# Side-chain replacements in a minibinder against HMG-CoA reductase

The site on hydroxymethylglutaryl-CoA reductase from an Anaerolineae bacterium posed a mixed chemical problem: a helical binder had to cover nonpolar side chains, many on loops, while accommodating backbone polar groups and nearby charges.

Target sequence: MSAVPSFLLKKLYLKGSLRNTERGFEFRIKNTLAPGTIVGLASLRVDGREVPLEVVTVAWEGGEARAAEVSPESPLSFGLNVEATLRVEGEQLPAGAHQISLTVVTKEVGKLTIPIADSV

Starting sequence of the 91-residue binder: HHEKSEEIELMIEKFAKKLKKALKKGNRKGMKKTIKKFLKELEKMGFSPRQVRFIYYLFQAFLSDFEEDGPDEKAFKEFLEFLKEFIRNRQ

This is the structural model for those sequences.
């Protein structure tokens, strides 16, 4: 089953933004494609391993929300040029290259998976 | 085997043929006209303004890639498959 092509979705990732923090790691996305409404985060995978959404926070200018609390009843507006930080609590990433997949559910087209490749 | 699935295939095939012809000739006005007509078809099929606007922006991103990097048949096919699935999921 086809979804929005990954060559378009990879444009959402801000290259160079993957970094370790005191309590884990983070990366940033910017909506350079189309206005969307996020009604859930379905998964976050790092190097093939699923991260519990309970340890993920989505932060933007003006607010933040826990990834696990995003729902059709509490959606996130992801308009054009909005930047968001995905903050993950847990183990820091080992130095080197990483592959990250962020899957969200949108009102507009259903599930989208943002492919992220970067290094720390 | 669904008759609606065959109709979607034919619709997308016809749209793809017109768009590809315009892309090969660098006919920007023809490309925009073809896309506008396709978006109107989506409206007639009952897609919401939110969904139609989303597809419009995806077209803009897709065409920007073609202008910068030139034609990419694989990317074009992937985009067409997305459009087919998007329409199929409407019911």
């Amino acid at each position: 089953m086809s979804a929005v092509p990954s060559f378009l979705l990879k444009k959402l990732y801000l290259k160079g933004s993957l970094r370790n923090t005191e309590r884990g790691f983070e990366f940033r996305i910017k909506n350079t494609l189309a206005p969307g409404t996020i009604v859930g985060l379905a998964s976050l995978r790092v190097d093939g391993r699923e991260v519990p959404l309970e340890v993920v926070t989505v932060a933007w200018e003006g607010g933040e929300a826990r990834a696990a609390e995003v729902s059709p009843e509490s959606p996130l507006s992801f308009g054009l040029n909005v930047e968001a930080t995905l903050r993950v609590e847990g183990e820091q990433l080992p130095a080197g290259a990483h592959q990250i997949s962020l899957t969200v559910v949108t009102k507009e087209v259903g599930k989208l998976t943002i492919p992220i490749a970067d290094s720390v | 085997h669904h008759e609606k699935s065959e109709e979607i295939e034919l619709m997308i095939e016809k749209f793809a043929k017109k768009l590809k012809k315009a892309l090969k000739k660098g006919n920007r006005k023809g490309m925009k006209k073809t896309i506008k007509k396709f978006l109107k078809e989506l409206e007639k099929m009952g897609f919401s303004p939110r969904q139609v606007r989303f597809i419009y922006y995806l077209f803009q991103a897709f065409l920007s890639d073609f202008e910068e990097d030139g034609p990419d048949e694989k990317a074009f096919k992937e985009f067409l498959e997305f459009l087919k699935e998007f329409i199929r999921n409407r019911q």

All structures and outcomes were computed, and none was tested experimentally. Each step modified the best design so far and was compared with it.

## Step 1. Gln51→His and Phe82→Leu

Binder Gln51 lay against target Glu108, and binder Phe82 covered target Ala3, Val4 and Pro5. Predicted affinity decreased sharply, and the pair was discarded. The binder could not be placed reliably, so contacts offered no explanation.

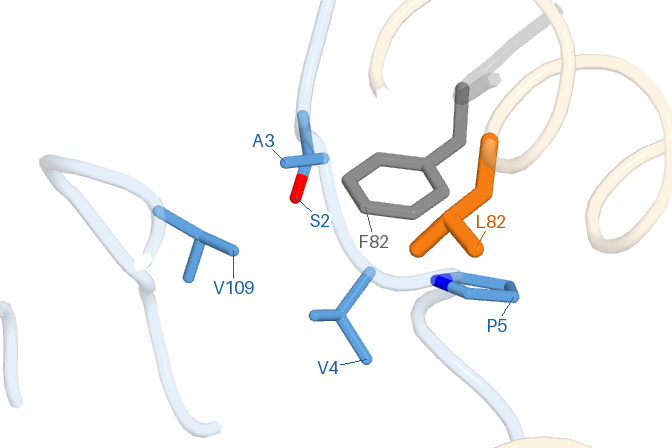
Phe82→Leu near target Ala3, Val4 and Pro5, with the old side chain gray, the new one orange and target residues blue. Only one of the repeated predictions is pictured each time, with dashes for its possible hydrogen bonds; the text follows the consensus of the predictions, so the two can differ.

## Step 2. Ala75→Gln

Ala75, on the binder's fourth helix, touched target Phe7. The replacement was predicted to be beneficial and was retained. Gln75 met the same ring, and its longer side chain may have covered it more fully.

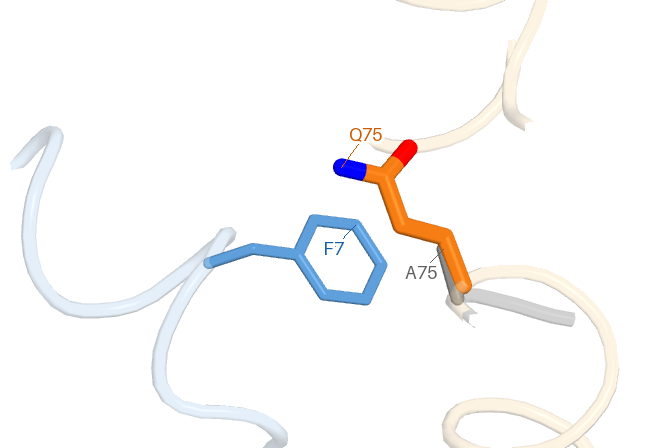
Ala75→Gln beside target Phe7.

## Step 3. Glu81→Lys and Phe82→Leu

Binder Glu81 grazed target Ser2, while Phe82 spanned target Ala3 through Pro5. A predicted loss followed, and neither replacement was kept. Lys81 found no stable partner, and Leu82 missed target Val4. Poorer nonpolar coverage may have contributed, although neighboring contacts also shifted.

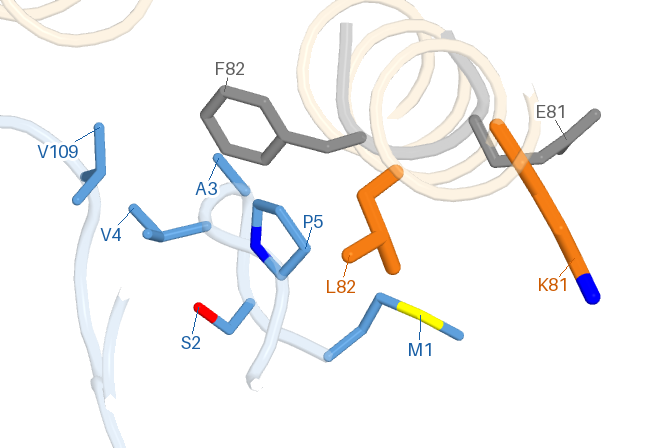
Glu81→Lys and Phe82→Leu along target Met1 through Pro5.

## Step 4. Phe82→Val and Phe86→Trp

Binder Phe82 covered target Ala3 through Pro5, and Phe86, a turn further along, touched target Val109. Together the replacements were predicted to boost binding, and both were carried forward.

Val82 kept all three partners. Trp86 bridged target Ala3 and Val109 and hydrogen-bonded to the Ala3 backbone, which phenylalanine cannot do. Binder Glu78 gained a hydrogen bond to the target Ser6 backbone, while binder Arg50 lost its salt bridge to target Glu108. The compact valine possibly made room for the indole.

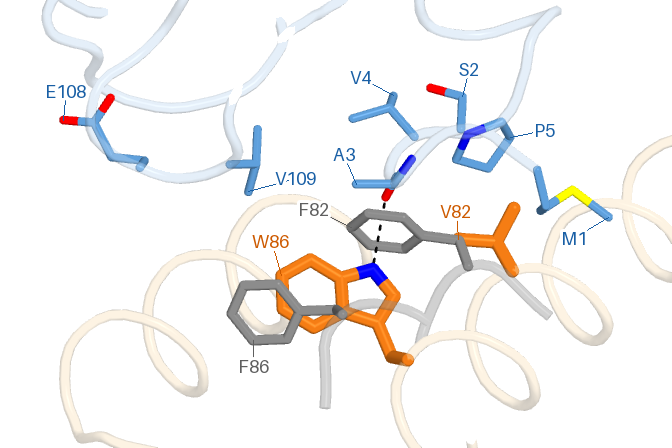
Phe82→Val and Phe86→Trp near target Ala3, Val4, Pro5 and Val109.

## Step 5. Ser64→Arg and Asn89→Glu

Neither binder residue had a persistent target contact. Predicted affinity increased, and the pair joined the best design so far. Arg64 hydrogen-bonded to the backbone of target Thr32, while Glu89 remained unengaged. Binder Glu68 and Asp69 also formed salt bridges with target Lys11. These polar additions plausibly explained the gain, though neither replacement was tested alone.

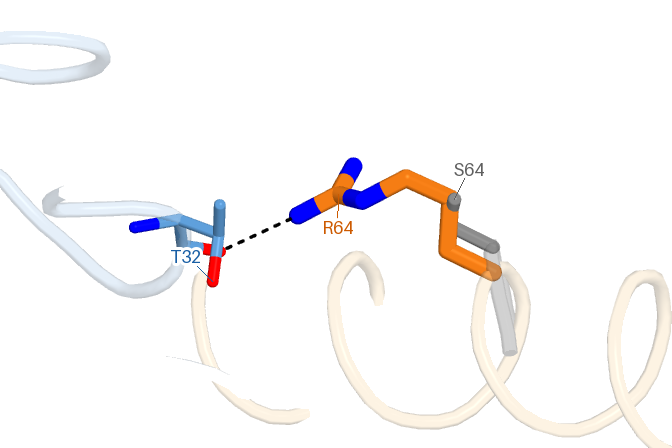
Ser64→Arg beside target Thr32.

## Step 6. Trp86→Tyr

Binder Trp86 touched target Ala3 and Val109 and hydrogen-bonded to the Ala3 backbone. Tyrosine was predicted to diminish binding, so tryptophan stayed. Tyr86 only brushed Val109 and lacked the hydrogen bond, suggesting that its hydroxyl could not substitute for the indole NH.

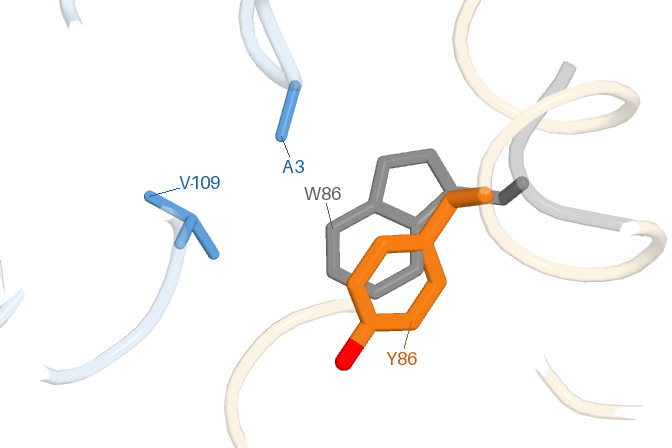
Trp86→Tyr near target Ala3 and Val109.

## Step 7. Asp69→Glu

Binder Asp69 formed a salt bridge with target Lys11. Lengthening it was predicted to be neutral, and aspartate remained. Glu69 preserved the bridge, presumably because the flexible lysine could reach either carboxylate.

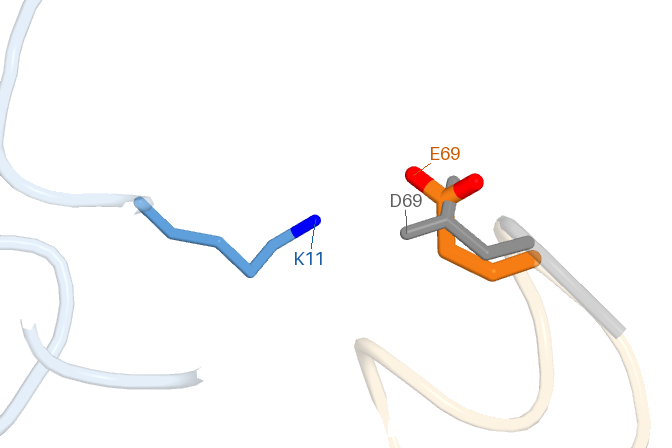
Asp69→Glu beside target Lys11.

## Step 8. Leu58→Val and Val82→Phe

Both binder residues touched target Val4, and Val82 also met Ala3 and Pro5. The outcome was a large predicted loss, and the pair was dropped. Val58 no longer reached Val4. Phe82 kept the same partners, but binder Glu78 lost its hydrogen bonds to target Ser6. A gap at 58, crowding at 82, or both could have been responsible.

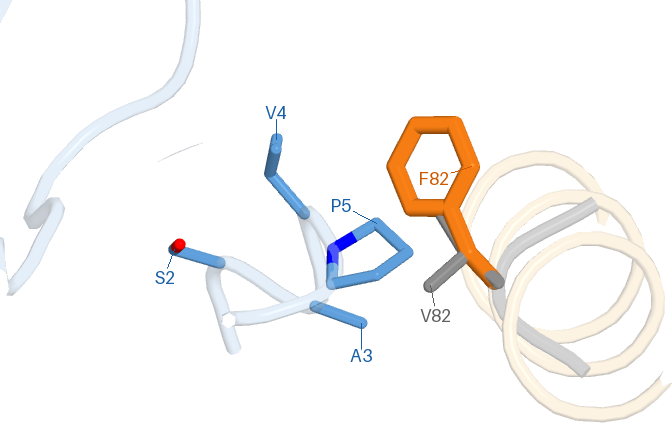
Val82→Phe against target Ser2 through Pro5.

## Step 9. Phe54→Tyr

Phe54, on the binder's third helix, contacted target Val4, Ala34 and Val109. Adding a hydroxyl was predicted to be deleterious, so phenylalanine stayed. Tyr54 hydrogen-bonded to the target Ala3 backbone but kept only Val109 of its former partners, and binder Trp86 lost its contacts. The new bond apparently came at the expense of tryptophan's bond and the surrounding packing.

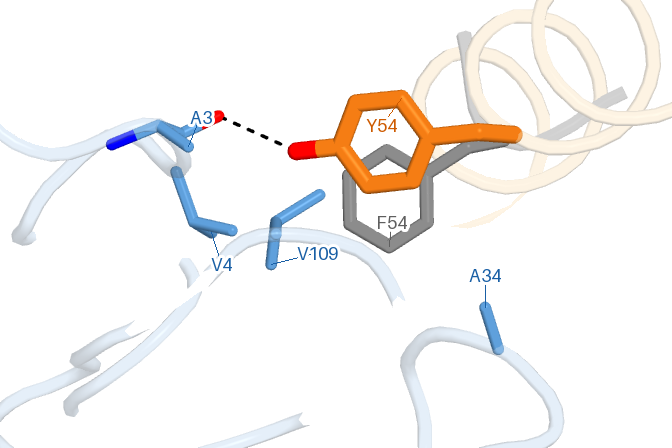
Phe54→Tyr among target Ala3, Val4, Ala34 and Val109.

## Step 10. Phe54→Met and Val82→Ile

Binder Phe54 and Val82 shared target Val4 among their nonpolar partners. Predicted affinity decreased markedly, and neither replacement was adopted. Met54 touched target Ala34 and Glu108, and Ile82 touched Ala3 and Pro5. Both had left Val4, suggesting that shape mattered as well as hydrophobicity.

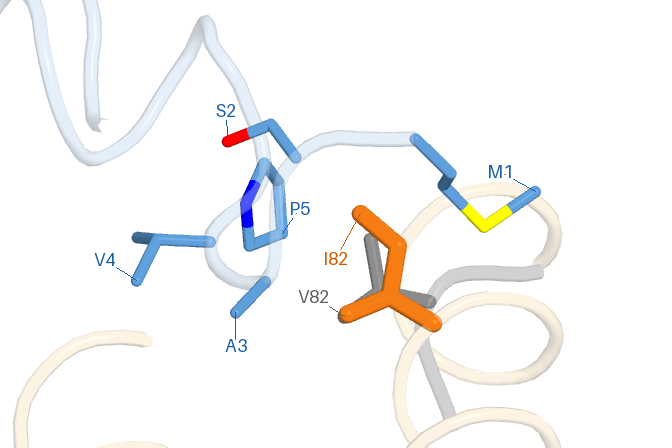
Val82→Ile along target Met1 through Pro5.

## Step 11. Gln75→Glu and Trp86→Phe

Binder Gln75 rested on target Phe7, while Trp86 linked target Ala3 and Val109. The pair was predicted to diminish binding greatly and was set aside. Glu75 still met Phe7, but Phe86 made no lasting contact. Losing the indole probably hurt, as in step 6, and a charge beside Phe7 may have added to the cost.

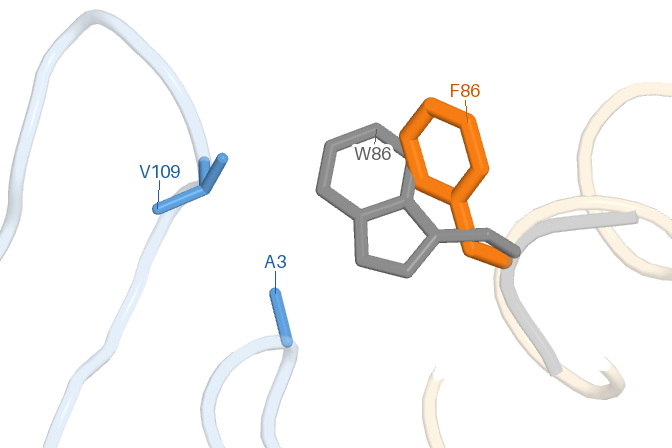
Trp86→Phe near target Ala3 and Val109.

## Step 12. Arg50→Asp and Asp69→Arg

Binder Arg50 sat near the like-charged target Lys107, and binder Asp69 paired with target Lys11. Reversing both charges produced a predicted loss, and the originals stayed. Neither new residue engaged the target steadily. Any relief of repulsion near Lys107 seemingly failed to offset the lost salt bridge.

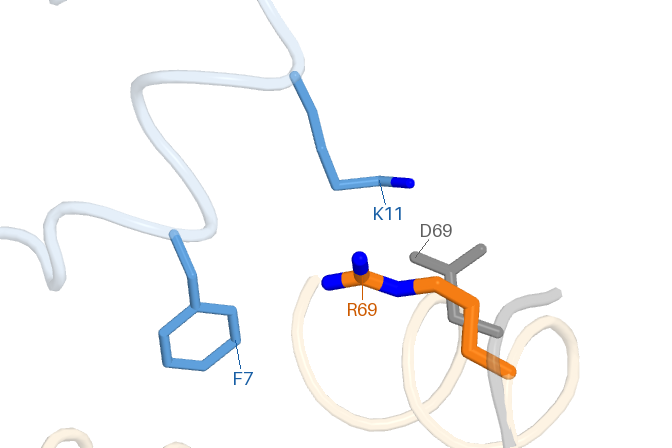
Asp69→Arg near target Phe7 and Lys11.

## Step 13. Asp65→Glu and Gln75→Tyr

Both binder residues touched target Phe7, and Asp65 also formed a salt bridge with target Lys11. The combination was predicted to be strongly deleterious and was not kept. Tyr75 still touched Phe7, while Glu65 retained only Lys11. Binder Glu68 lost its salt bridge and Trp86 its hydrogen bond, so the larger side chains may have shifted the binder.

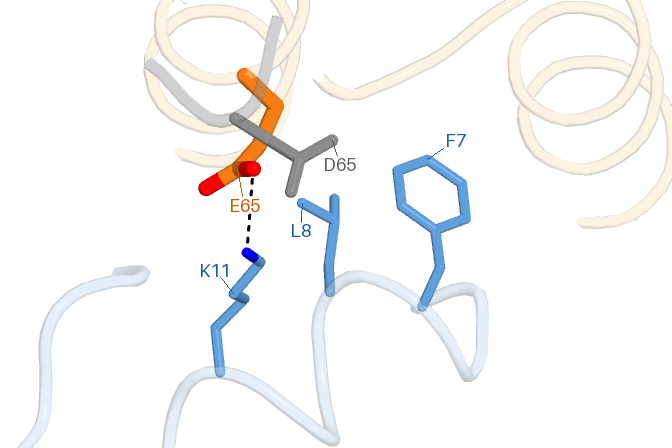
Asp65→Glu near target Phe7, Leu8 and Lys11.

## Step 14. Phe54→Tyr and Phe62→Ala

Binder Phe54 contacted target Val4, Ala34 and Val109, and binder Phe62 lay against target Phe7. Predicted affinity decreased, and both phenylalanines were retained. Tyr54 kept only Val109, binder Trp86 again lost target Ala3, and Ala62 scarcely reached Phe7. Because tyrosine alone had caused a predicted loss, the cost of removing the ring at 62 remained unclear.

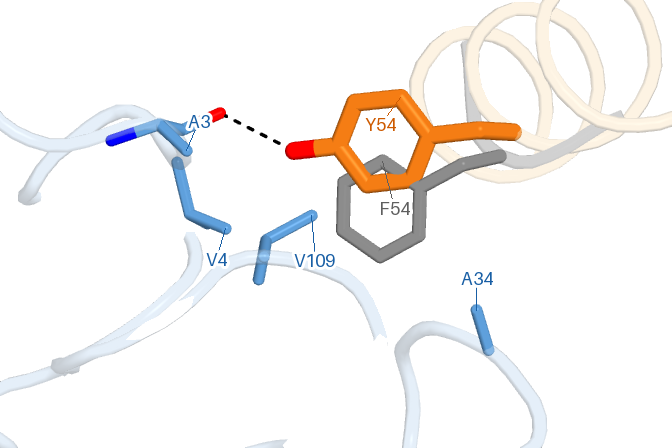
Phe54→Tyr near target Ala3, Val4, Ala34 and Val109.

## Step 15. Tyr57→Phe and Phe79→Met

Binder Tyr57 covered target Ala34, Pro35 and Leu80, while binder Phe79 met target Pro5 and Phe7. The replacements were predicted to diminish binding and were discarded. Phe57 kept all three partners, but Met79 lost Phe7, and binder Glu68 lost its bridge to target Lys11. Reduced aromatic packing was a possible cause, though the missing hydroxyl could also have mattered.

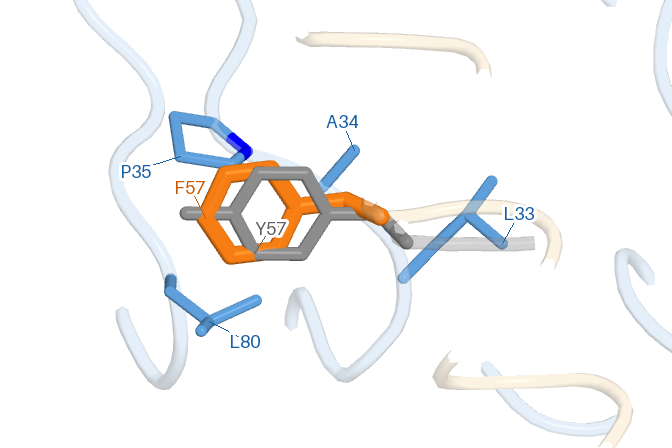
Tyr57→Phe near target Leu33, Ala34, Pro35 and Leu80.

## Step 16. Glu78→Lys

Binder Glu78 lay against target Pro5 and Phe7 and hydrogen-bonded to the backbone and side chain of Ser6. This single replacement caused a large predicted loss, so glutamate remained. Lys78 made only marginal contact with Pro5, and binder Trp86 lost its hydrogen bond. The carboxylate probably capped the start of the target helix, where exposed backbone NH groups suit an acceptor and disfavor a cation.

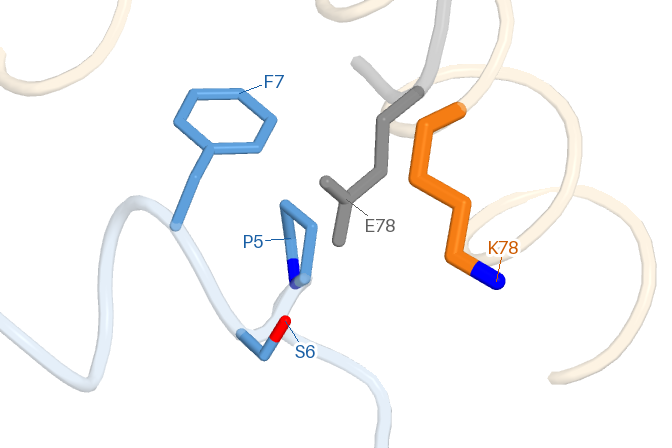
Glu78→Lys near target Pro5, Ser6 and Phe7.

## The resulting design

The best design overall emerged from step 5 and carried Ser64→Arg, Ala75→Gln, Phe82→Val, Phe86→Trp and Asn89→Glu. Its interface was modelled with confidence, and its predicted affinity was far above that of the start.

Final sequence: HHEKSEEIELMIEKFAKKLKKALKKGNRKGMKKTIKKFLKELEKMGFSPRQVRFIYYLFQAFLRDFEEDGPDEKQFKEFLEVLKEWIRERQ

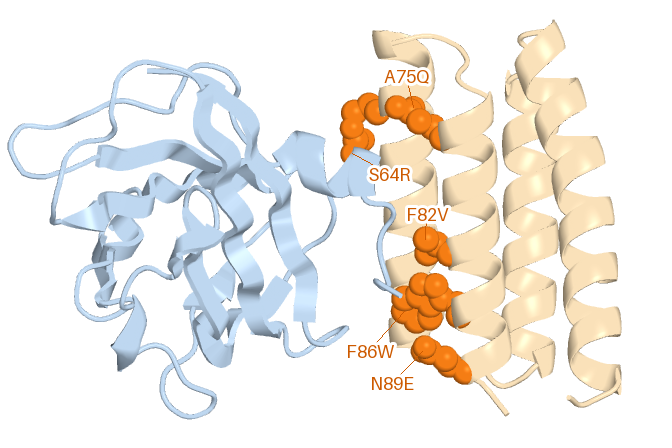
The final complex, with the target pale blue, the binder pale orange and side chains differing from the start as orange spheres.

## What the predictions favored

Single replacements gave the clearest guidance. The predictions favored binder Trp86 for bridging target Ala3 and Val109, Phe54 for the nonpolar patch around target Val4, Glu78 for accepting hydrogen bonds from target Ser6, and glutamine over alanine at 75 beside target Phe7. Either acid served at 69, opposite target Lys11.

Paired replacements gave less certain support to binder Leu58 and Val82 against target Val4, aromatic rings at 57 and 79, Arg64 near target Thr32, and Asp65 near target Lys11.

The predictions argued against tyrosine at 54, smaller rings at 86, lysine at 78, and combinations that uncovered target Val4 or removed an acidic partner of target Lys11.